User: Which surface of Sphingomonas steroid delta-isomerase does this 87-residue minibinder cover?

Target: MPNPEKMIAAVHAYIAAFDAGDPDAVAALYAENATCEDPIGTPQHHGREAIRAFYTESMKTGAKLKLEGPIRVAGDYAVFPFSVNLHYEGSDKRIDVIDTFKFDDNDHVIEMKAYWGQINMHGF

Starting binder: MSEEEKKELEEKVEKVAKKILENPEGAFKELVEDVKKLGQEGALLLAKKALEEAKKDPKKYKKVKKKLLKVLKEAGNPSAQLVVIAQ

Computed backbone of the complex, before any changes:
């Protein structure tokens, strides 16, 4: 069973690593054979290397993440609301997102799903 | 997705990318419908492929990027819009 305090710490580490533009630090939170589906309905990224590549590309937007409410922990899942904030062509853009992180018994993210769509995009 | 489905999607993406790169006037509504038919995976491939080709001609790149963003927004492809912005 993953440890709830470590799960919460992993969410904070995820946000900090993304904000630092550090795809290696983000990828390290994931299990070797993890999946990442972002957003829901798009092809999954399979394995730590594909996940690292995904974050490398997404960080090129210059986006910063902000936790927008309490992190929920239930069973082996952490679920949290956050915003993606970026500046592009003279204006601020925002995306409202909920992530689910499922943890394995080694306190690594084994499954990540991000819930957002066009209606959650502001200023685009 | 089967290998046959992947090949068919890639062929459709190539066709739409060619239309955008050749700058067909009056094609906006048709391109939006074409992109809707690609689905989100196809729209992601389109964004990557069209911009890779557009980079070969810097004068064309900015125009293709702007057109692609407008088409992707109207077609409702949120993740592909981020791919374009990241370029």
């Amino acid at each position: 069973m993953p440890n709830p305090e470590k799960m919460i710490a992993a969410v904070h580490a995820y946000i900090a690593a993304f904000d630092a533009g550090d795809p290696d630090a983000v990828a390290a939170l994931y299990a070797e054979n993890a999946t990442c589906e972002d957003p829901i309905g798009t092809p999954q990224h399979h394995g730590r290397e594909a996940i690292r590549a995904f974050y490398t590309e997404s960080m090129k937007t210059g986006a910063k993440l902000k936790l927008e409410g309490p992190i929920r922990v239930a069973g082996d899942y952490a679920v949290f609301p956050f915003s993606v904030n970026l500046h592009y062509e003279g204006s601020d853009k925002r995306i409202d997102v909920i992530d689910t992180f499922k943890f394995d018994d080694n306190d690594h993210v084994i499954e990540m799903k991000a819930y957002w769509g066009q209606i959650n995009m502001h200023g685009f | 997705m089967s290998e046959e489905e992947k090949k068919e999607l890639e062929e459709k993406v190539e066709k739409v990318a060619k239309k955008i790169l050749e700058n067909p006037e009056g094609a906006f509504k048709e391109l939006v419908e074409d992109v809707k038919k690609l689905g989100q995976e196809g729209a992601l491939l389109l964004a990557k492929k069209a911009l890779e080709e557009a980079k070969k001609d810097p004068k064309k790149y900015k125009k293709v990027k702007k057109k692609l963003l407008k088409v992707l927004k109207e077609a409702g492809n949120p993740s592909a819009q981020l791919v374009v912005i990241a370029q």

Reply: It covers a largely hydrophobic patch around target Y88, I95, W116, M121 and F124, plus the P39 to P43 loop. Binder helix 5 sits on the patch, helix 4 reaches target Y88 and F124, and helix 3 lies against the loop. All structures and binding effects here come from computation, with no experiment behind them.

User: With that binder as the working design, what do E41→L and K65→R do in the first round?

Reply: They are predicted to weaken binding greatly. Binder E41 originally rests on target P43, and binder K65 on target Y88. The variant cannot be placed reliably, so its contacts offer no explanation.

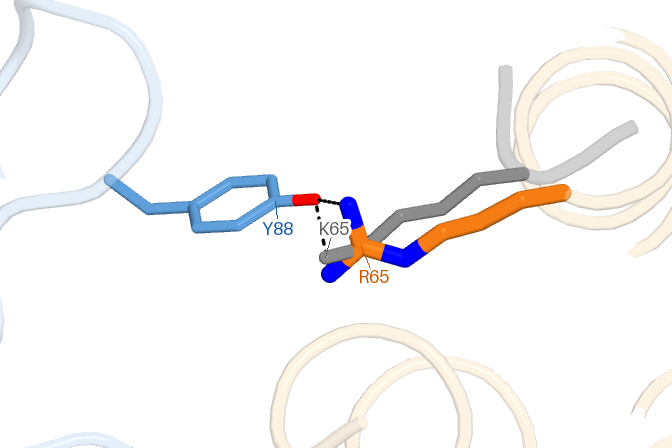
K65→R beside target Y88, with the old side chain gray, the new one orange and target residues blue. Only one of the repeated predictions is pictured each time, with dashes for its possible hydrogen bonds; only those that persist from model to model count as bonds in the text.

User: What about K6→R with Q40→N?

Reply: The modelled interaction is essentially unchanged, so neither is kept. Binder position 6 makes no lasting contact either way. The shorter N40 still touches target T42 and adds a hydrogen bond to the target's G41 backbone, without evident benefit.

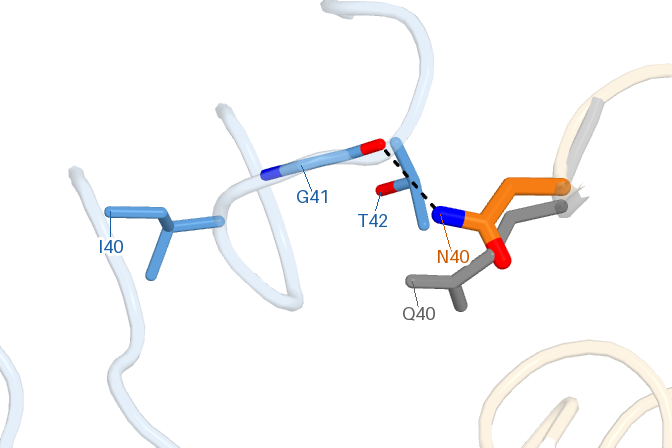
Q40→N beside target I40, G41 and T42.

User: And K73→L with Q87→I?

Reply: The modelled interaction gets much weaker, with no dependable placement. Binder K73 donates a hydrogen bond to the backbone of target F124, which a leucine side chain cannot do. That may matter more than changing Q87, which only grazes target E57, but the mutations are not separated.

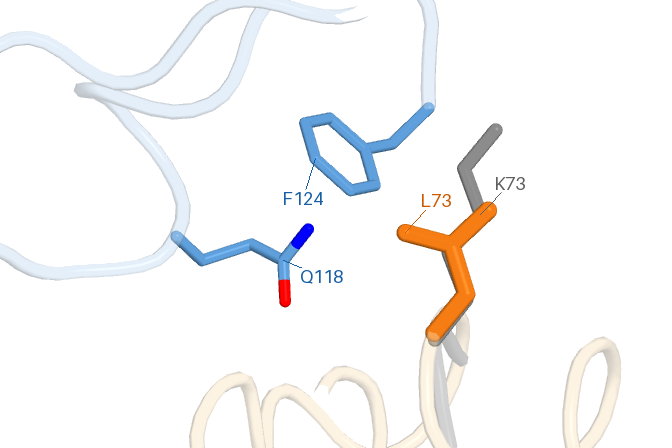
K73→L near target Q118 and F124, with the variant overlaid on the earlier design's pose.

User: How do Q81→L and I85→L fare?

Reply: Predicted binding falls sharply, and the binder's position becomes uncertain. Binder Q81 normally hydrogen-bonds to target Q118 and touches M121, while binder I85 fits among target T61, Y88 and F124. Leucine branches farther from the backbone than isoleucine, so it may fit that space poorly.

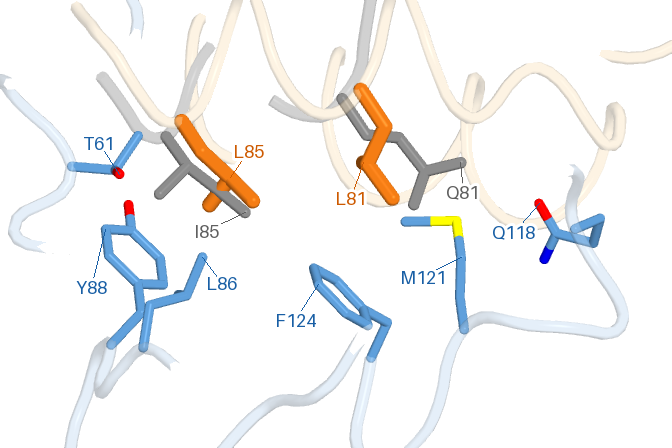
I85→L and Q81→L with target T61, Y88, Q118, M121 and F124.

User: What happens with Q40→R and L44→H?

Reply: The pair is predicted to weaken binding. Binder R40 keeps its contact with target T42 and gains hydrogen bonds to the target backbone at I40 and G41. However, H44 only brushes T42, where leucine sits snugly, so lost packing may outweigh the new bonds.

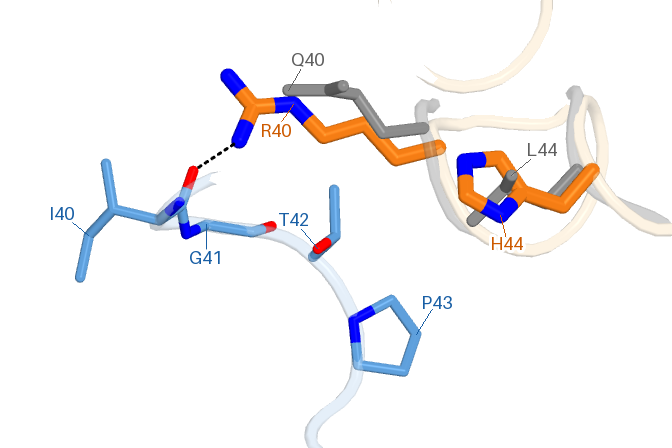
Q40→R and L44→H along target I40 to P43.

User: And E41→Q with L82→I?

Reply: Predicted binding holds about level, and the working design stays. Binder Q41 still leans on target P43, and I82 keeps leucine's contacts with target I95, W116 and F124. Both sites appear to tolerate these similarly sized replacements.

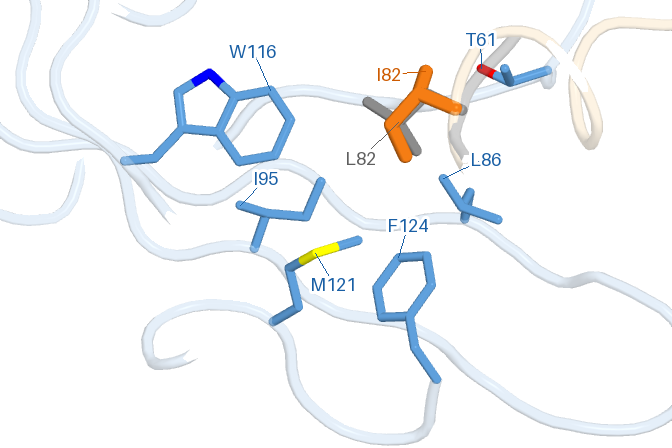
L82→I among target I95, W116, M121 and F124.

User: What does Q40→I with N77→Q do?

Reply: It makes little difference to modelled binding. Isoleucine at binder position 40 meets target T42 as glutamine does, suggesting that this contact needs no polar group. Binder residue 77 only skims target Q118 in either form.

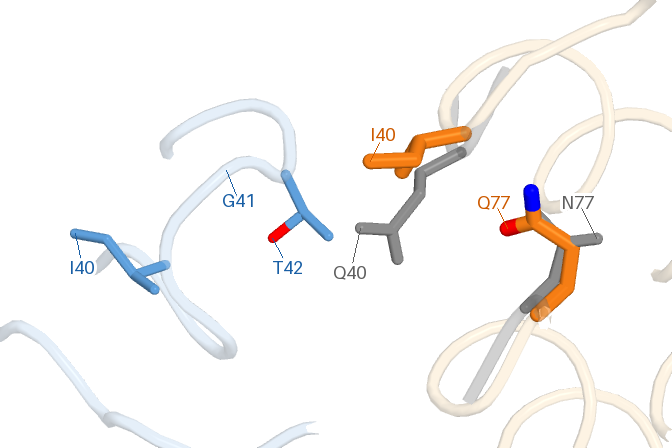
Q40→I and N77→Q, shown with target I40, G41 and T42.

User: How about L44→I and L69→K?

Reply: The modelled interaction gets weaker. Binder I44 loses steady contact with target T42, and K69 trades packing against target Y88 for a salt bridge to target E89. Binder S79 also leaves target P39. The charge pair apparently fails to repay the lost packing.

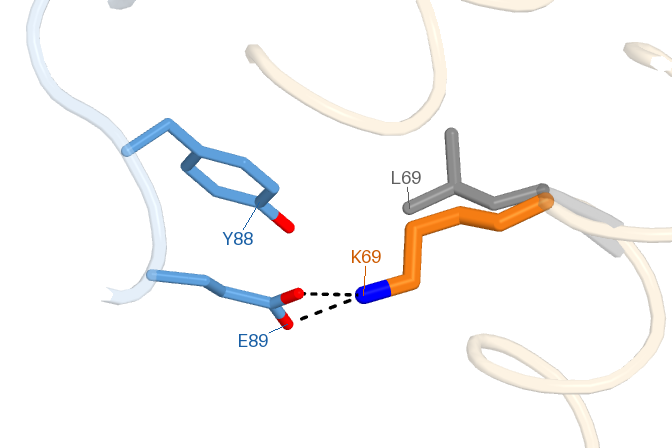
L69→K beside target Y88 and E89.

User: What comes of G76→L with A86→N?

Reply: A large loss of binding is predicted, with no trustworthy arrangement of the complex. Binder G76 originally lies just against target Q118, and binder A86 against target E57, K60 and T61. Larger residues might crowd these spots, or the binder loop might need glycine's flexibility.

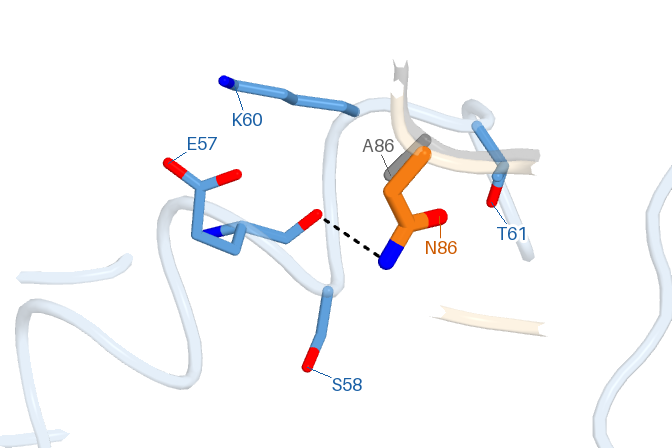
A86→N near target E57, S58, K60 and T61.

User: And a round pairing Q40→R with L82→M?

Reply: The modelled interaction stays about as strong, and neither is adopted. Binder R40 again bonds to the target loop's backbone, while flexible M82 keeps target I95, W116 and F124 and adds M121. Arginine's apparent harmlessness here points toward L44→H as the earlier problem.

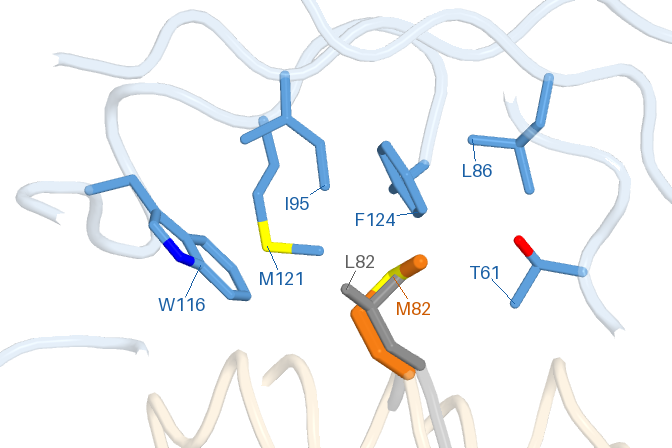
L82→M among target I95, W116, M121 and F124.

User: What about L44→D with Q81→L?

Reply: These are expected to weaken binding. Binder D44, short and charged, loses target T42. L81 stays against target M121 but gives up the hydrogen bond to target Q118, which gains a backbone hydrogen bond with binder K73. Losing L44 is a recurring suspect, though never tested alone.

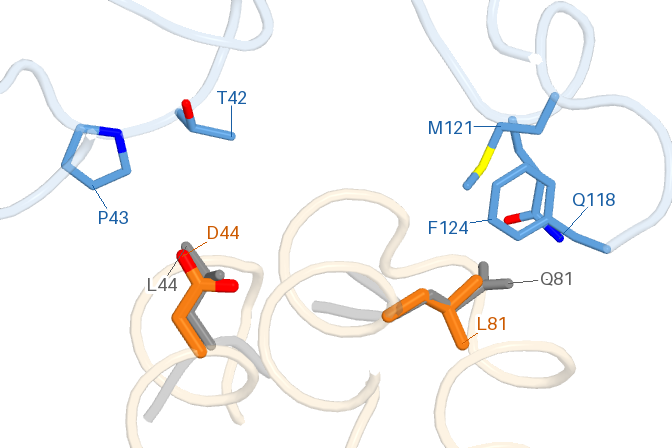
Q81→L and L44→D with target T42, P43, Q118, M121 and F124.

User: And Q40→E with E41→D?

Reply: Computed binding gets weaker. Binder E40 still meets target T42, but D41 hardly reaches target P43. Aspartate is a carbon shorter than glutamate, which may cost packing against the proline ring; the added charge at 40 could also contribute.

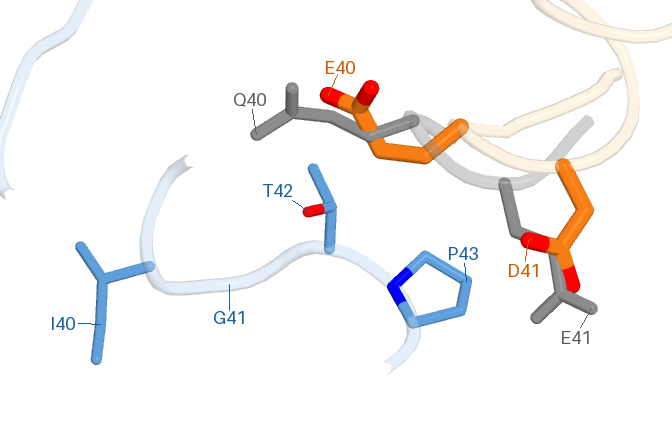
Q40→E and E41→D along target I40 to P43.

User: What do L82→F and A86→Q do?

Reply: They are predicted to weaken binding severely. Binder F82 adds target L86 and M121 to leucine's contacts, and Q86 reaches target F54 and S58, but the whole binder shifts. Its Q40, E41 and L69 come off target T42, P43 and Y88, respectively. The extra bulk plausibly pushes it out of place, despite new contacts between binder K48 and target D38 and T42.

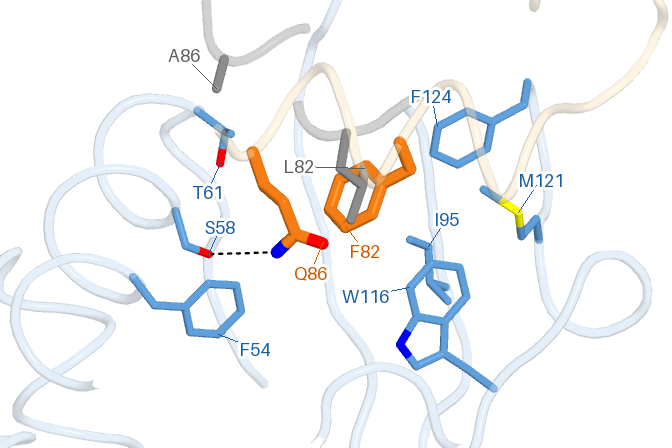
L82→F and A86→Q with target F54, S58, I95, W116 and F124.

User: How about Q81→F with L82→G?

Reply: The modelled interaction becomes far weaker, and no reliable pose emerges. Glycine removes the side chain lying against target I95, W116 and F124 and can destabilize a helix. Phenylalanine also cannot make glutamine's hydrogen bond to target Q118, so either mutation could contribute.

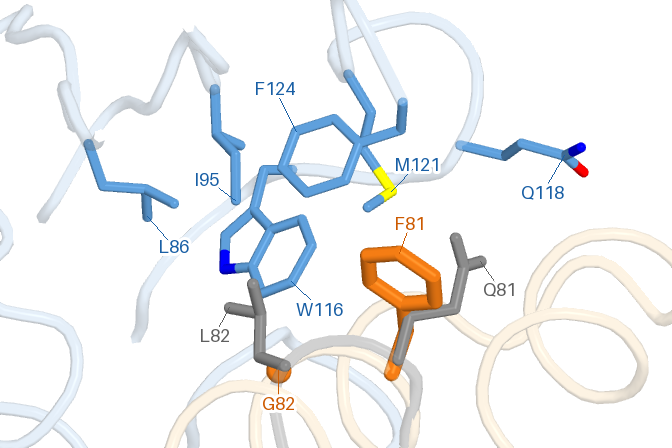
L82→G and Q81→F with target I95, W116, Q118, M121 and F124.

User: And Q40→M with P78→I?

Reply: Predicted binding drops steeply, leaving the placement unclear. Binder P78 normally nestles against target W116, G117, Q118 and M121. Since binder position 40, on target T42, accepts several residues, losing proline's compact ring is the likelier cause.

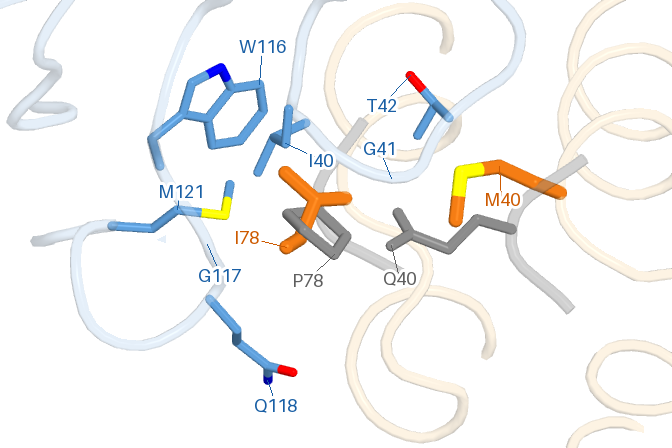
P78→I and Q40→M with target T42, W116, G117, Q118 and M121.

User: What happens with Q81→R and I85→L?

Reply: Binding is predicted to weaken greatly, with no settled position for the binder. Both variants carrying I85→L fare this way, suggesting that target T61, Y88 and F124 prefer isoleucine's shape. Both also alter binder position 81, however, here putting a charge near target M121.

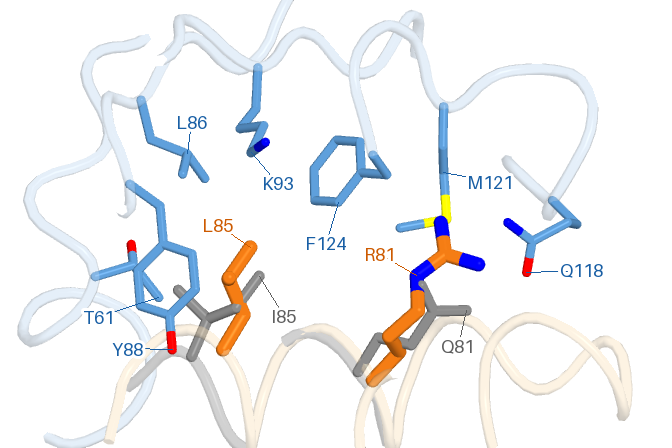
I85→L and Q81→R near target T61, Y88, M121 and F124, with the variant overlaid on the earlier design's pose.

User: And L51→V with Q81→M?

Reply: This pair is predicted to strengthen binding, and both enter the working design. Binder M81 gives up the hydrogen bond to target Q118 but lies against target F124 as well as M121. Binder L44 gains target P43, and binder K73 gains a backbone hydrogen bond with Q118. Methionine's flexible, nonpolar chain plausibly suits this patch. Binder position 51 has no steady target contact before or after, though an indirect effect remains possible.

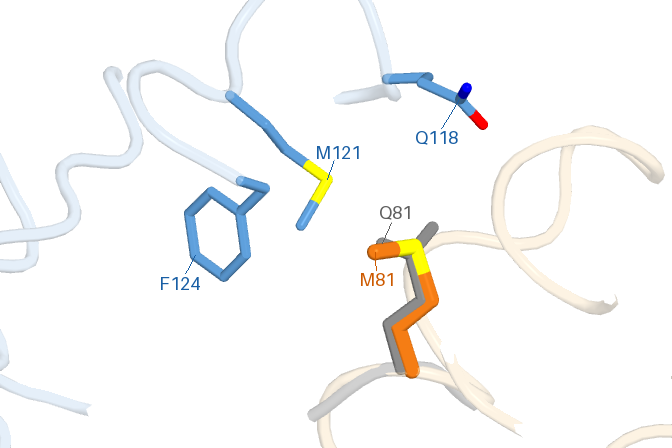
Q81→M beside target Q118, M121 and F124.

User: What do K67→Q and L69→M do on that background?

Reply: The modelled interaction gets stronger than the working design's, so both are kept. Binder M69 rests on target Y88 as leucine does, and position 67 makes no lasting contact either way. Methionine may adapt better to the aromatic ring, but the contacts alone do not explain the gain.

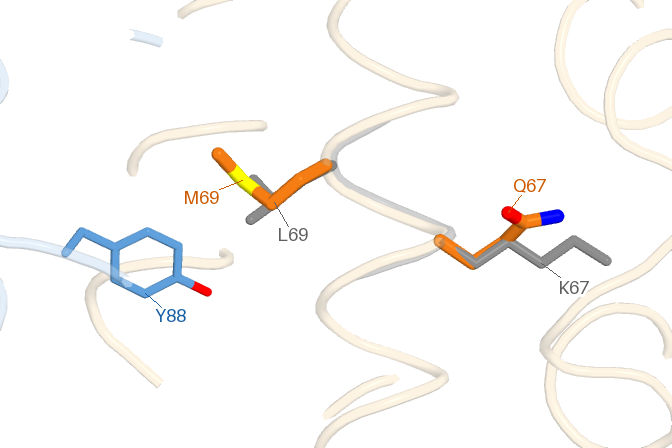
L69→M and K67→Q, shown with target Y88.

User: Which design comes out best overall?

Reply: The one carrying L51→V, K67→Q, L69→M and Q81→M. Its interface is modelled with confidence, and it is predicted to bind far more strongly than the starting binder.

Final binder: MSEEEKKELEEKVEKVAKKILENPEGAFKELVEDVKKLGQEGALLLAKKAVEEAKKDPKKYKKVKKQLMKVLKEAGNPSAMLVVIAQ

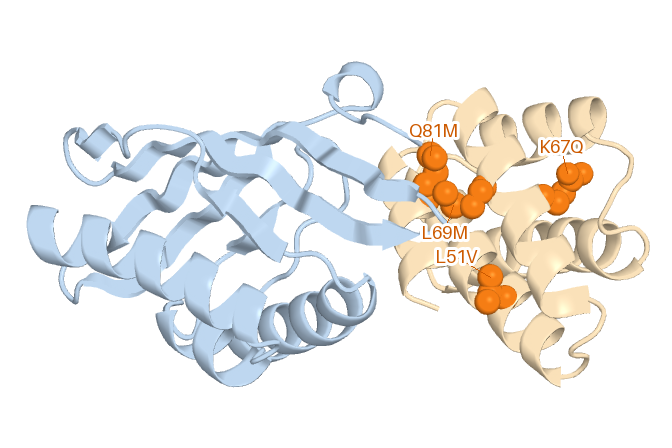
The final complex, with the target pale blue, the binder pale orange and side chains that differ from the start as orange spheres.

User: So what does this target want from a binder?

Reply: The predictions favor closely fitted nonpolar side chains, although paired mutations leave individual preferences as inferences. On binder helix 5, that means compact P78 against target W116, flexible M81 against target M121 and F124, a medium-sized leucine, isoleucine or methionine at 82 against target I95, W116 and F124, and I85 among target T61, Y88 and F124.

Around that core, they favor binder M69 on target Y88, binder L44 on the target's T42 and P43 stretch, and binder K73 as a hydrogen bond donor to the target's F124 backbone. Binder position 40 is fairly permissive. The predictions argue against glycine at binder position 82, added bulk at 76, 82 and 86, replacing P78 or I85, and giving up packing at 44 or 69 for polar or charged groups.